Tuning a minibinder against an acyl-CoA thioesterase

A lone tryptophan stands out in the binding site of this target, an acyl-CoA thioesterase from Spirochaetales. It sits on a helix near two acidic residues, and strands and loops complete the surface. The binder is a 72-residue minibinder that meets this surface mainly through two helices.

Target sequence: MDNYNLVRPEHLNHHGTLFGGQLLSWVDECAWMAATRDFPKYSFVTRAMDKIEFKHAVQNGSILKFHSKKFRVGSSSVTYLVEVYEDNRSLNKEILAFSTTVTFVSVDVDGSKIAIEF

Starting binder: GPDLPADFQEVFSFMFFRFLRFLLAAGRSEETIRRAYRKYARNLNKGFGFNFPFDDAFFERVLRRARESLAS

The two are predicted to dock like this:
Amino acid sequence: MDNYNLVRPEHLNHHGTLFGGQLLSWVDECAWMAATRDFPKYSFVTRAMDKIEFKHAVQNGSILKFHSKKFRVGSSSVTYLVEVYEDNRSLNKEILAFSTTVTFVSVDVDGSKIAIEF
Amino acid sequence: GPDLPADFQEVFSFMFFRFLRFLLAAGRSEETIRRAYRKYARNLNKGFGFNFPFDDAFFERVLRRARESLAS
């Protein structure tokens, strides 16, 4: 599943590059949407991010593509790999800027963990 | 590379918003939601390897946003 975001001035740190927290927020949202679409009968909450790799800083005005794919399915959890590509129009290519895995846990209406049934 | 610590509030705000909104929509009491919030906050800190203080003020702000989202 692919999603896109535009980096704007309000997203920048004092060095003029994308805030890490803003990037992680978008990564979480994109992965959560993928999980919700793949498992529409379940409600997911974020449990962890792992294997975080920052490849390079992201600049103001960059178009980011968030590529999310199912990485692992547990008994009450799902893990998605999210790769973030920066569109480099000068080179006419997408350059990998960031990757992580995002793990979600399925929860019931009381907020307790529940099993995912296939 | 990007700074991580300055922005963790924004990262966690949406995660909590989705969770609290789900419980509100399910008709749970504020007491039940607050208990679930505290458990989720502990688990989230463990999962990210952080010790961020998710206090009552943060809970109230996110809960208010979740309520407003259901009213519209």

Every structure and outcome here is a computed prediction, presumably a reasonable guess but never a measurement. Each round makes one or two swaps in the running best, which is at first the starting binder, and compares the result with it.

Round 1. F to Y at position 19, in the binder's first helix, weakens predicted binding. The phenylalanine lies against target V45 and G111, while the tyrosine keeps V45 and exchanges G111 for V107. Elsewhere the binder loses a backbone hydrogen bond to target R47 and some packing on R47 and D110. The added hydroxyl may fit poorly in this largely nonpolar spot, and F19 stays.

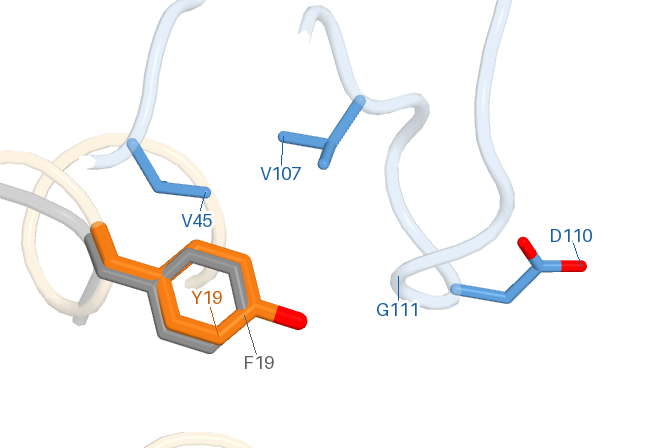
F to Y at binder position 19, with the old side chain in gray, the new one in orange and target V45, V107, D110 and G111 in blue. The close-ups each come from a single predicted structure, whose polar contacts are dashed; a bond that most other predictions lack is treated as absent in the text.

Round 2. F to A at position 14, also in the first helix, is expected to help. The ring only grazes target D28 and E29, and alanine makes no lasting contact. No new contact explains the gain, though a greasy ring may be a poor neighbor for two carboxylates. This design becomes the running best.

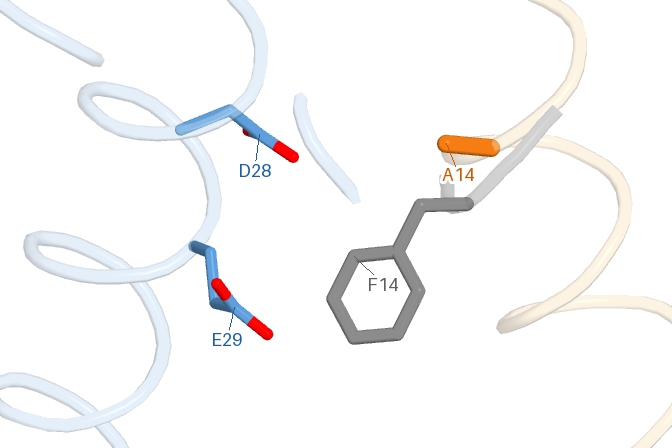
F to A at binder position 14, near target D28 and E29.

Round 3. R to D at position 28, in the loop between the binder's helices, and A to H at position 36, in the second helix, are predicted to be very damaging. The arginine rests on target V109 and forms a salt bridge with D110, which A36 just brushes. The variant cannot be placed reliably. An acid facing D110 could repel it, but histidine might also crowd the site. Neither swap is kept.

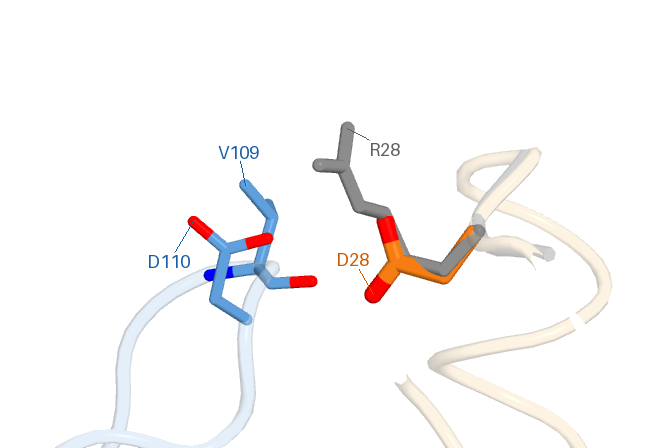
R to D at binder position 28, overlaid on the earlier pose beside target V109 and D110.

Round 4. With F to E at position 8, in the first helix, and R to E at position 28, predicted binding is far weaker. Binder F8 covers a hydrophobic patch made of target L24, M49 and I52, where a charge would be costly to bury. The other swap again removes the partner of target D110. No dependable pose emerges to separate these effects, and the running best stands.

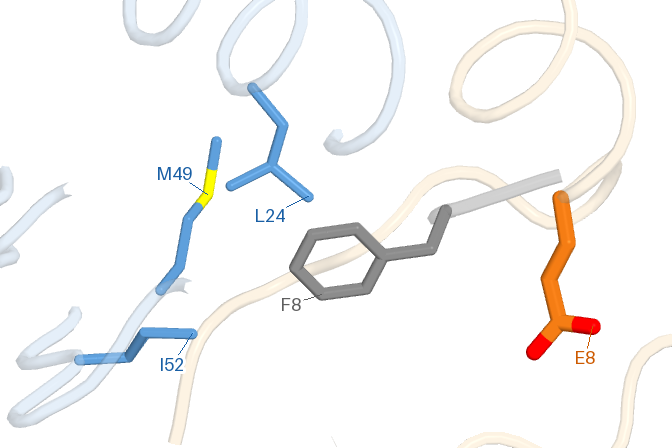
F to E at binder position 8, overlaid on the earlier pose beside target L24, M49 and I52.

Round 5. D to A at position 7, in the first helix, is predicted to be tolerated, with about the same result as the running best. Aspartate sits against target G20 and G21, whereas alanine only skims them and the nearby F19 and L24. The acid seems to add little here, but the swap is not adopted.

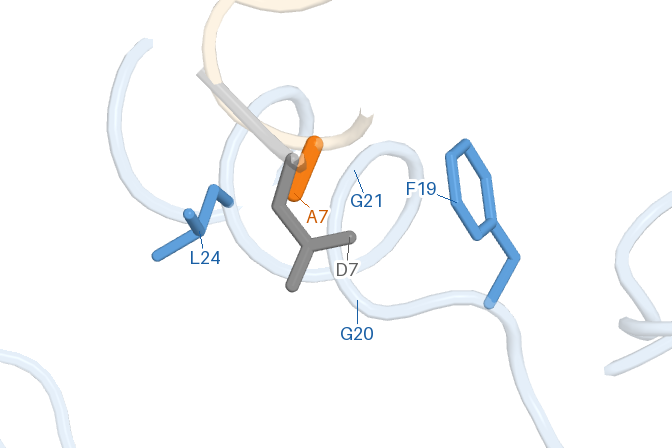
D to A at binder position 7, near target F19, G20, G21 and L24.

Round 6. M to L at position 15, in the first helix, and R to L at position 28 give a design that is far inferior by the score. The methionine packs against target D28 and T46, and the variant's placement is too uncertain to show whether leucine can do likewise. Leucine at 28 adds no negative charge, so losing the salt bridge may be harmful even without repulsion, unless position 15 is responsible. Both swaps are dropped.

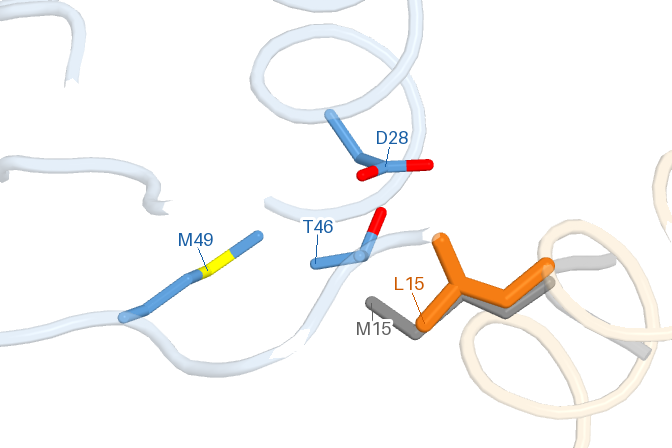
M to L at binder position 15, overlaid on the earlier pose beside target D28, T46 and M49.

Round 7. L to I at position 23, in the first helix, and F to Y at position 48, in the second, are expected to hurt badly. Isoleucine keeps the leucine's contact with target V109 but loses D110. Binder F48 lies along the target strand from T46 to M49, while tyrosine reaches only A48 and M49 and hydrogen bonds to the M49 backbone. Binder N43 also loses its backbone bond to target R47. The new bond apparently cannot repay these losses, and the running best is unchanged.

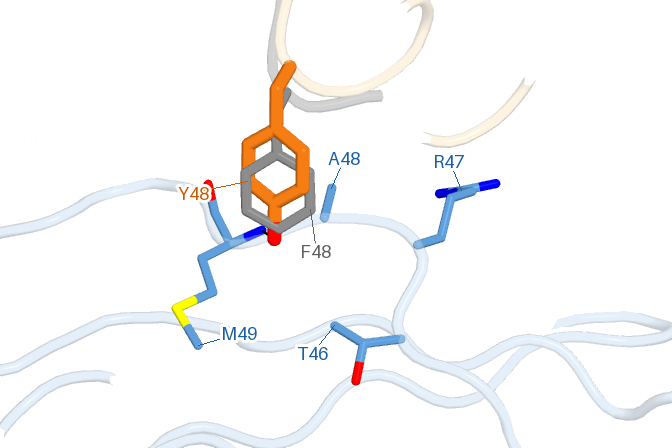
F to Y at binder position 48, with target T46, R47, A48 and M49.

Round 8. F to W at position 8 leaves predicted binding about level. Tryptophan holds on to target L24 and I52 but gives up M49. The patch seems to accept a larger aromatic ring without rewarding it, so F8 remains.

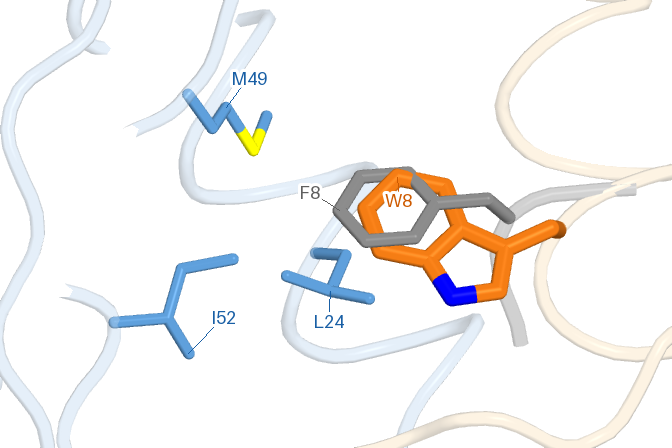
F to W at binder position 8, with target L24, M49 and I52.

Round 9. E to F at position 10, in the first helix, and K to E at position 46, in the second, make predicted binding stronger. The old glutamate has no stable contact, but phenylalanine spreads over target F19, G21, Q22 and S25. At 46, a lysine hovering near the like-charged target R47 becomes a glutamate that forms a salt bridge with it. Added burial and better charge matching could each contribute, and both swaps enter the running best.

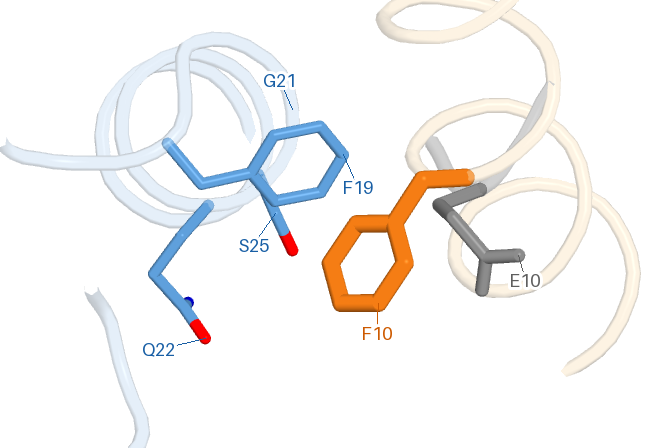
E to F at binder position 10, with target F19, G21, Q22 and S25.

Round 10. L to H at position 44, in the second helix, and E to Q at position 46 are predicted to do heavy damage. Histidine, like leucine, makes only glancing contact with target T46 and R47. Neutral glutamine loses the salt bridge to R47, and farther off, binder F8 slips from target M49 and I52. The lost charge pair is a plausible cause, though the histidine may share the blame. The pair is discarded.

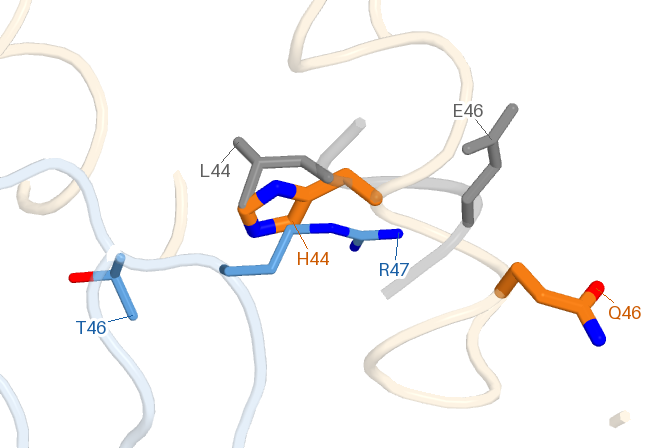
L to H at binder position 44 and E to Q at position 46, near target T46 and R47.

Round 11. D to A at position 7, now with M to I at position 15, is superior by the score. Alanine gives up the aspartate's hydrogen bond to the backbone of target G21 and nestles against G20 and F54. Isoleucine touches the same target D28 and T46 as methionine, perhaps with less flexibility to lose on binding. The alanine was neutral alone in round 5, which hints at a role for isoleucine, but the surrounding binder has changed since. Both swaps are carried forward.

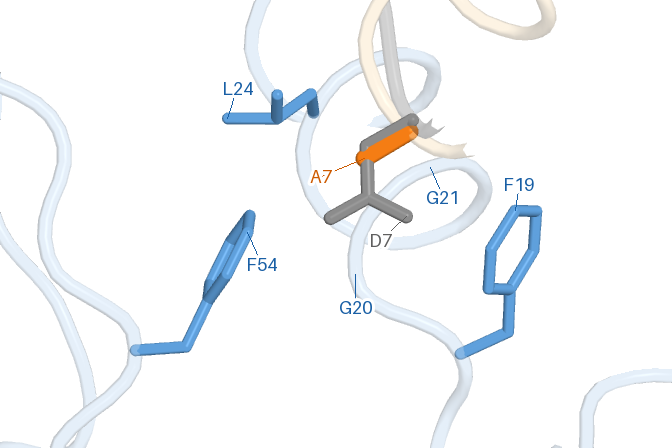
D to A at binder position 7, with target F19, G20, G21, L24 and F54.

Round 12. Predicted binding falls steeply with R to Y at position 28 and F to W at position 48. Tyrosine still leans on target V109 but loses the salt bridge and packing with D110. Tryptophan keeps target A48, M49 and I52 and hydrogen bonds to the R47 backbone, yet leaves T46. The missing charge, the extra bulk or both could be responsible, and neither swap survives.

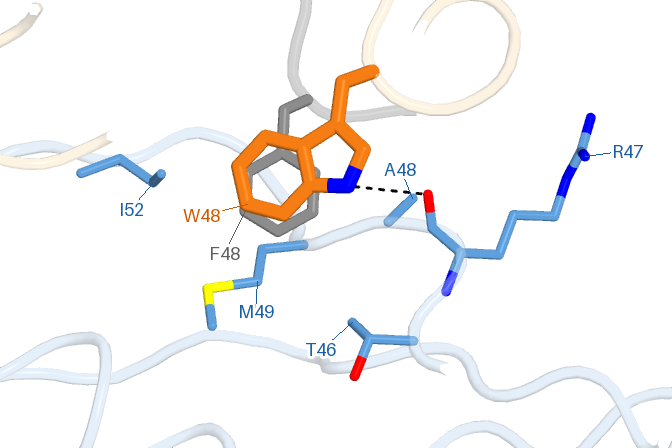
F to W at binder position 48, with target T46, R47, A48, M49 and I52.

Round 13. R to M at position 18, in the first helix, and L to I at position 23 leave the design far inferior by the score. Binder R18 lies against the site's tryptophan, W32, forms a salt bridge with target D28 and hydrogen bonds to target T46. Methionine can replace neither polar interaction. The variant has no trustworthy pose, and since the isoleucine may also disturb packing on target D110, the cause is not isolated. The running best holds.

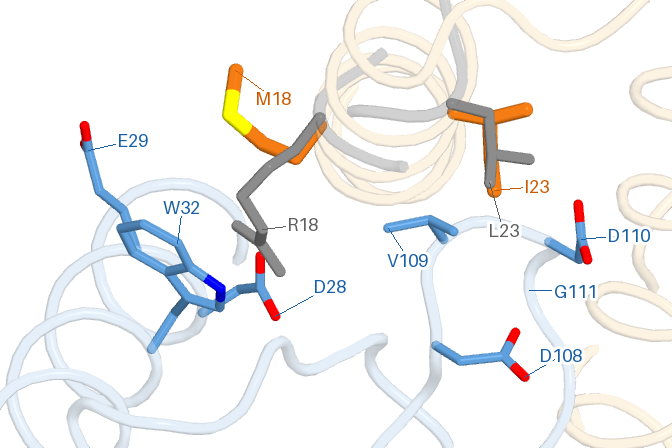
R to M at binder position 18 and L to I at position 23, overlaid on the earlier pose beside target D28, W32, V109 and D110.

Round 14. F to M at position 22, in the first helix, and F to V at position 48 are expected to hurt. Binder F22 spans target S43, D108 and V109, while methionine reaches only V107. Valine retains target A48 and M49 but loses T46 and I52. Both replacements probably cover too little surface, so the rings stay.

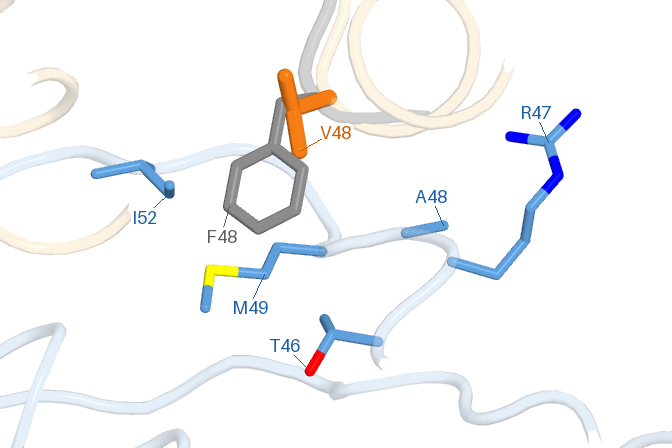
F to V at binder position 48, with target T46, R47, A48, M49 and I52.

Round 15. R to W at position 18 and F to Y at position 22 weaken predicted binding greatly. Tryptophan cannot pair with the charge of target D28, and tyrosine adds a hydroxyl to a ring already fitted against target S43, D108 and V109. With no credible pose for the variant, these explanations remain guesses. The swaps are set aside.

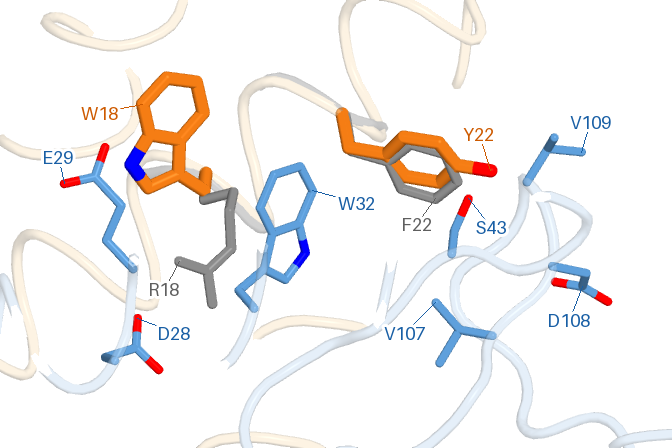
R to W at binder position 18 and F to Y at position 22, overlaid on the earlier pose beside target D28, W32, S43, D108 and V109.

Round 16. A to F at position 7 and Y to L at position 40, in the second helix, are predicted to be damaging. Phenylalanine keeps target G20 but trades F54 for F19. Leucine still meets target V45, without the tyrosine's hydrogen bond to the G111 backbone. Binder L4 also loses target F54, and binder F8 and F48 both lose I52, suggesting that the larger ring may pry this end of the interface open. Neither swap is retained.

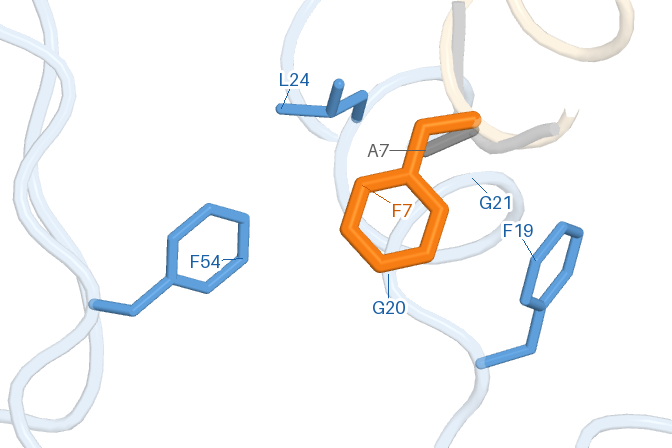
A to F at binder position 7, with target F19, G20, G21, L24 and F54.

The overall best is the design from round 11, which carries A7, F10, A14, I15 and E46. Its predicted binding is far stronger than that of the starting binder, and its interface is modelled with confidence.

Final binder: GPDLPAAFQFVFSAIFFRFLRFLLAAGRSEETIRRAYRKYARNLNEGFGFNFPFDDAFFERVLRRARESLAS

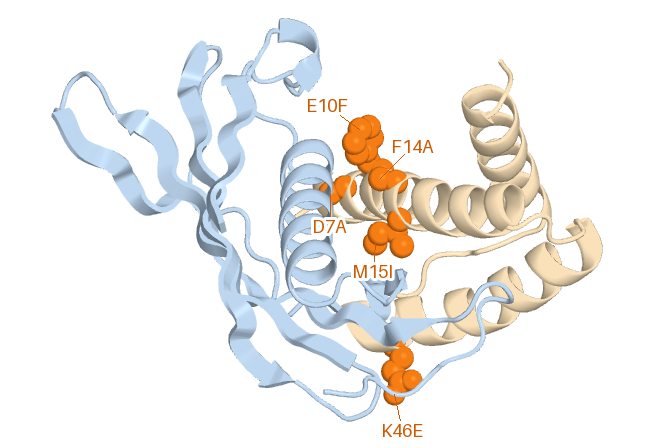
The final complex, with the target in pale blue, the binder in pale orange and the side chains that differ from the start as orange spheres.

The predictions favor a binder that answers three charges on this target: R18 for target D28, beside W32; R28 for target D110; and E46 for target R47. Every variant that gives up one of these fares much worse, although each also carries a second swap.

Around those charges, the predictions favor broad nonpolar side chains. Binder F10 covers the area around target F19 and Q22, F19 meets target V45, F22 meets target V109, and F48 lies along the strand from target T46 to M49. Position 8 accepts either F or W near target I52. Isoleucine suits position 15, alanine suits 7 and 14, and L23 and Y40 are best retained next to the target loop holding D110 and G111.

The clearest things to avoid are tyrosine at 19 and phenylalanine at 14, each tested by a single swap. Paired swaps also caution against acids at 8 or 28, a bulky ring at 7, and replacing the phenylalanines at 22 and 48, even when the replacement offers a new hydrogen bond.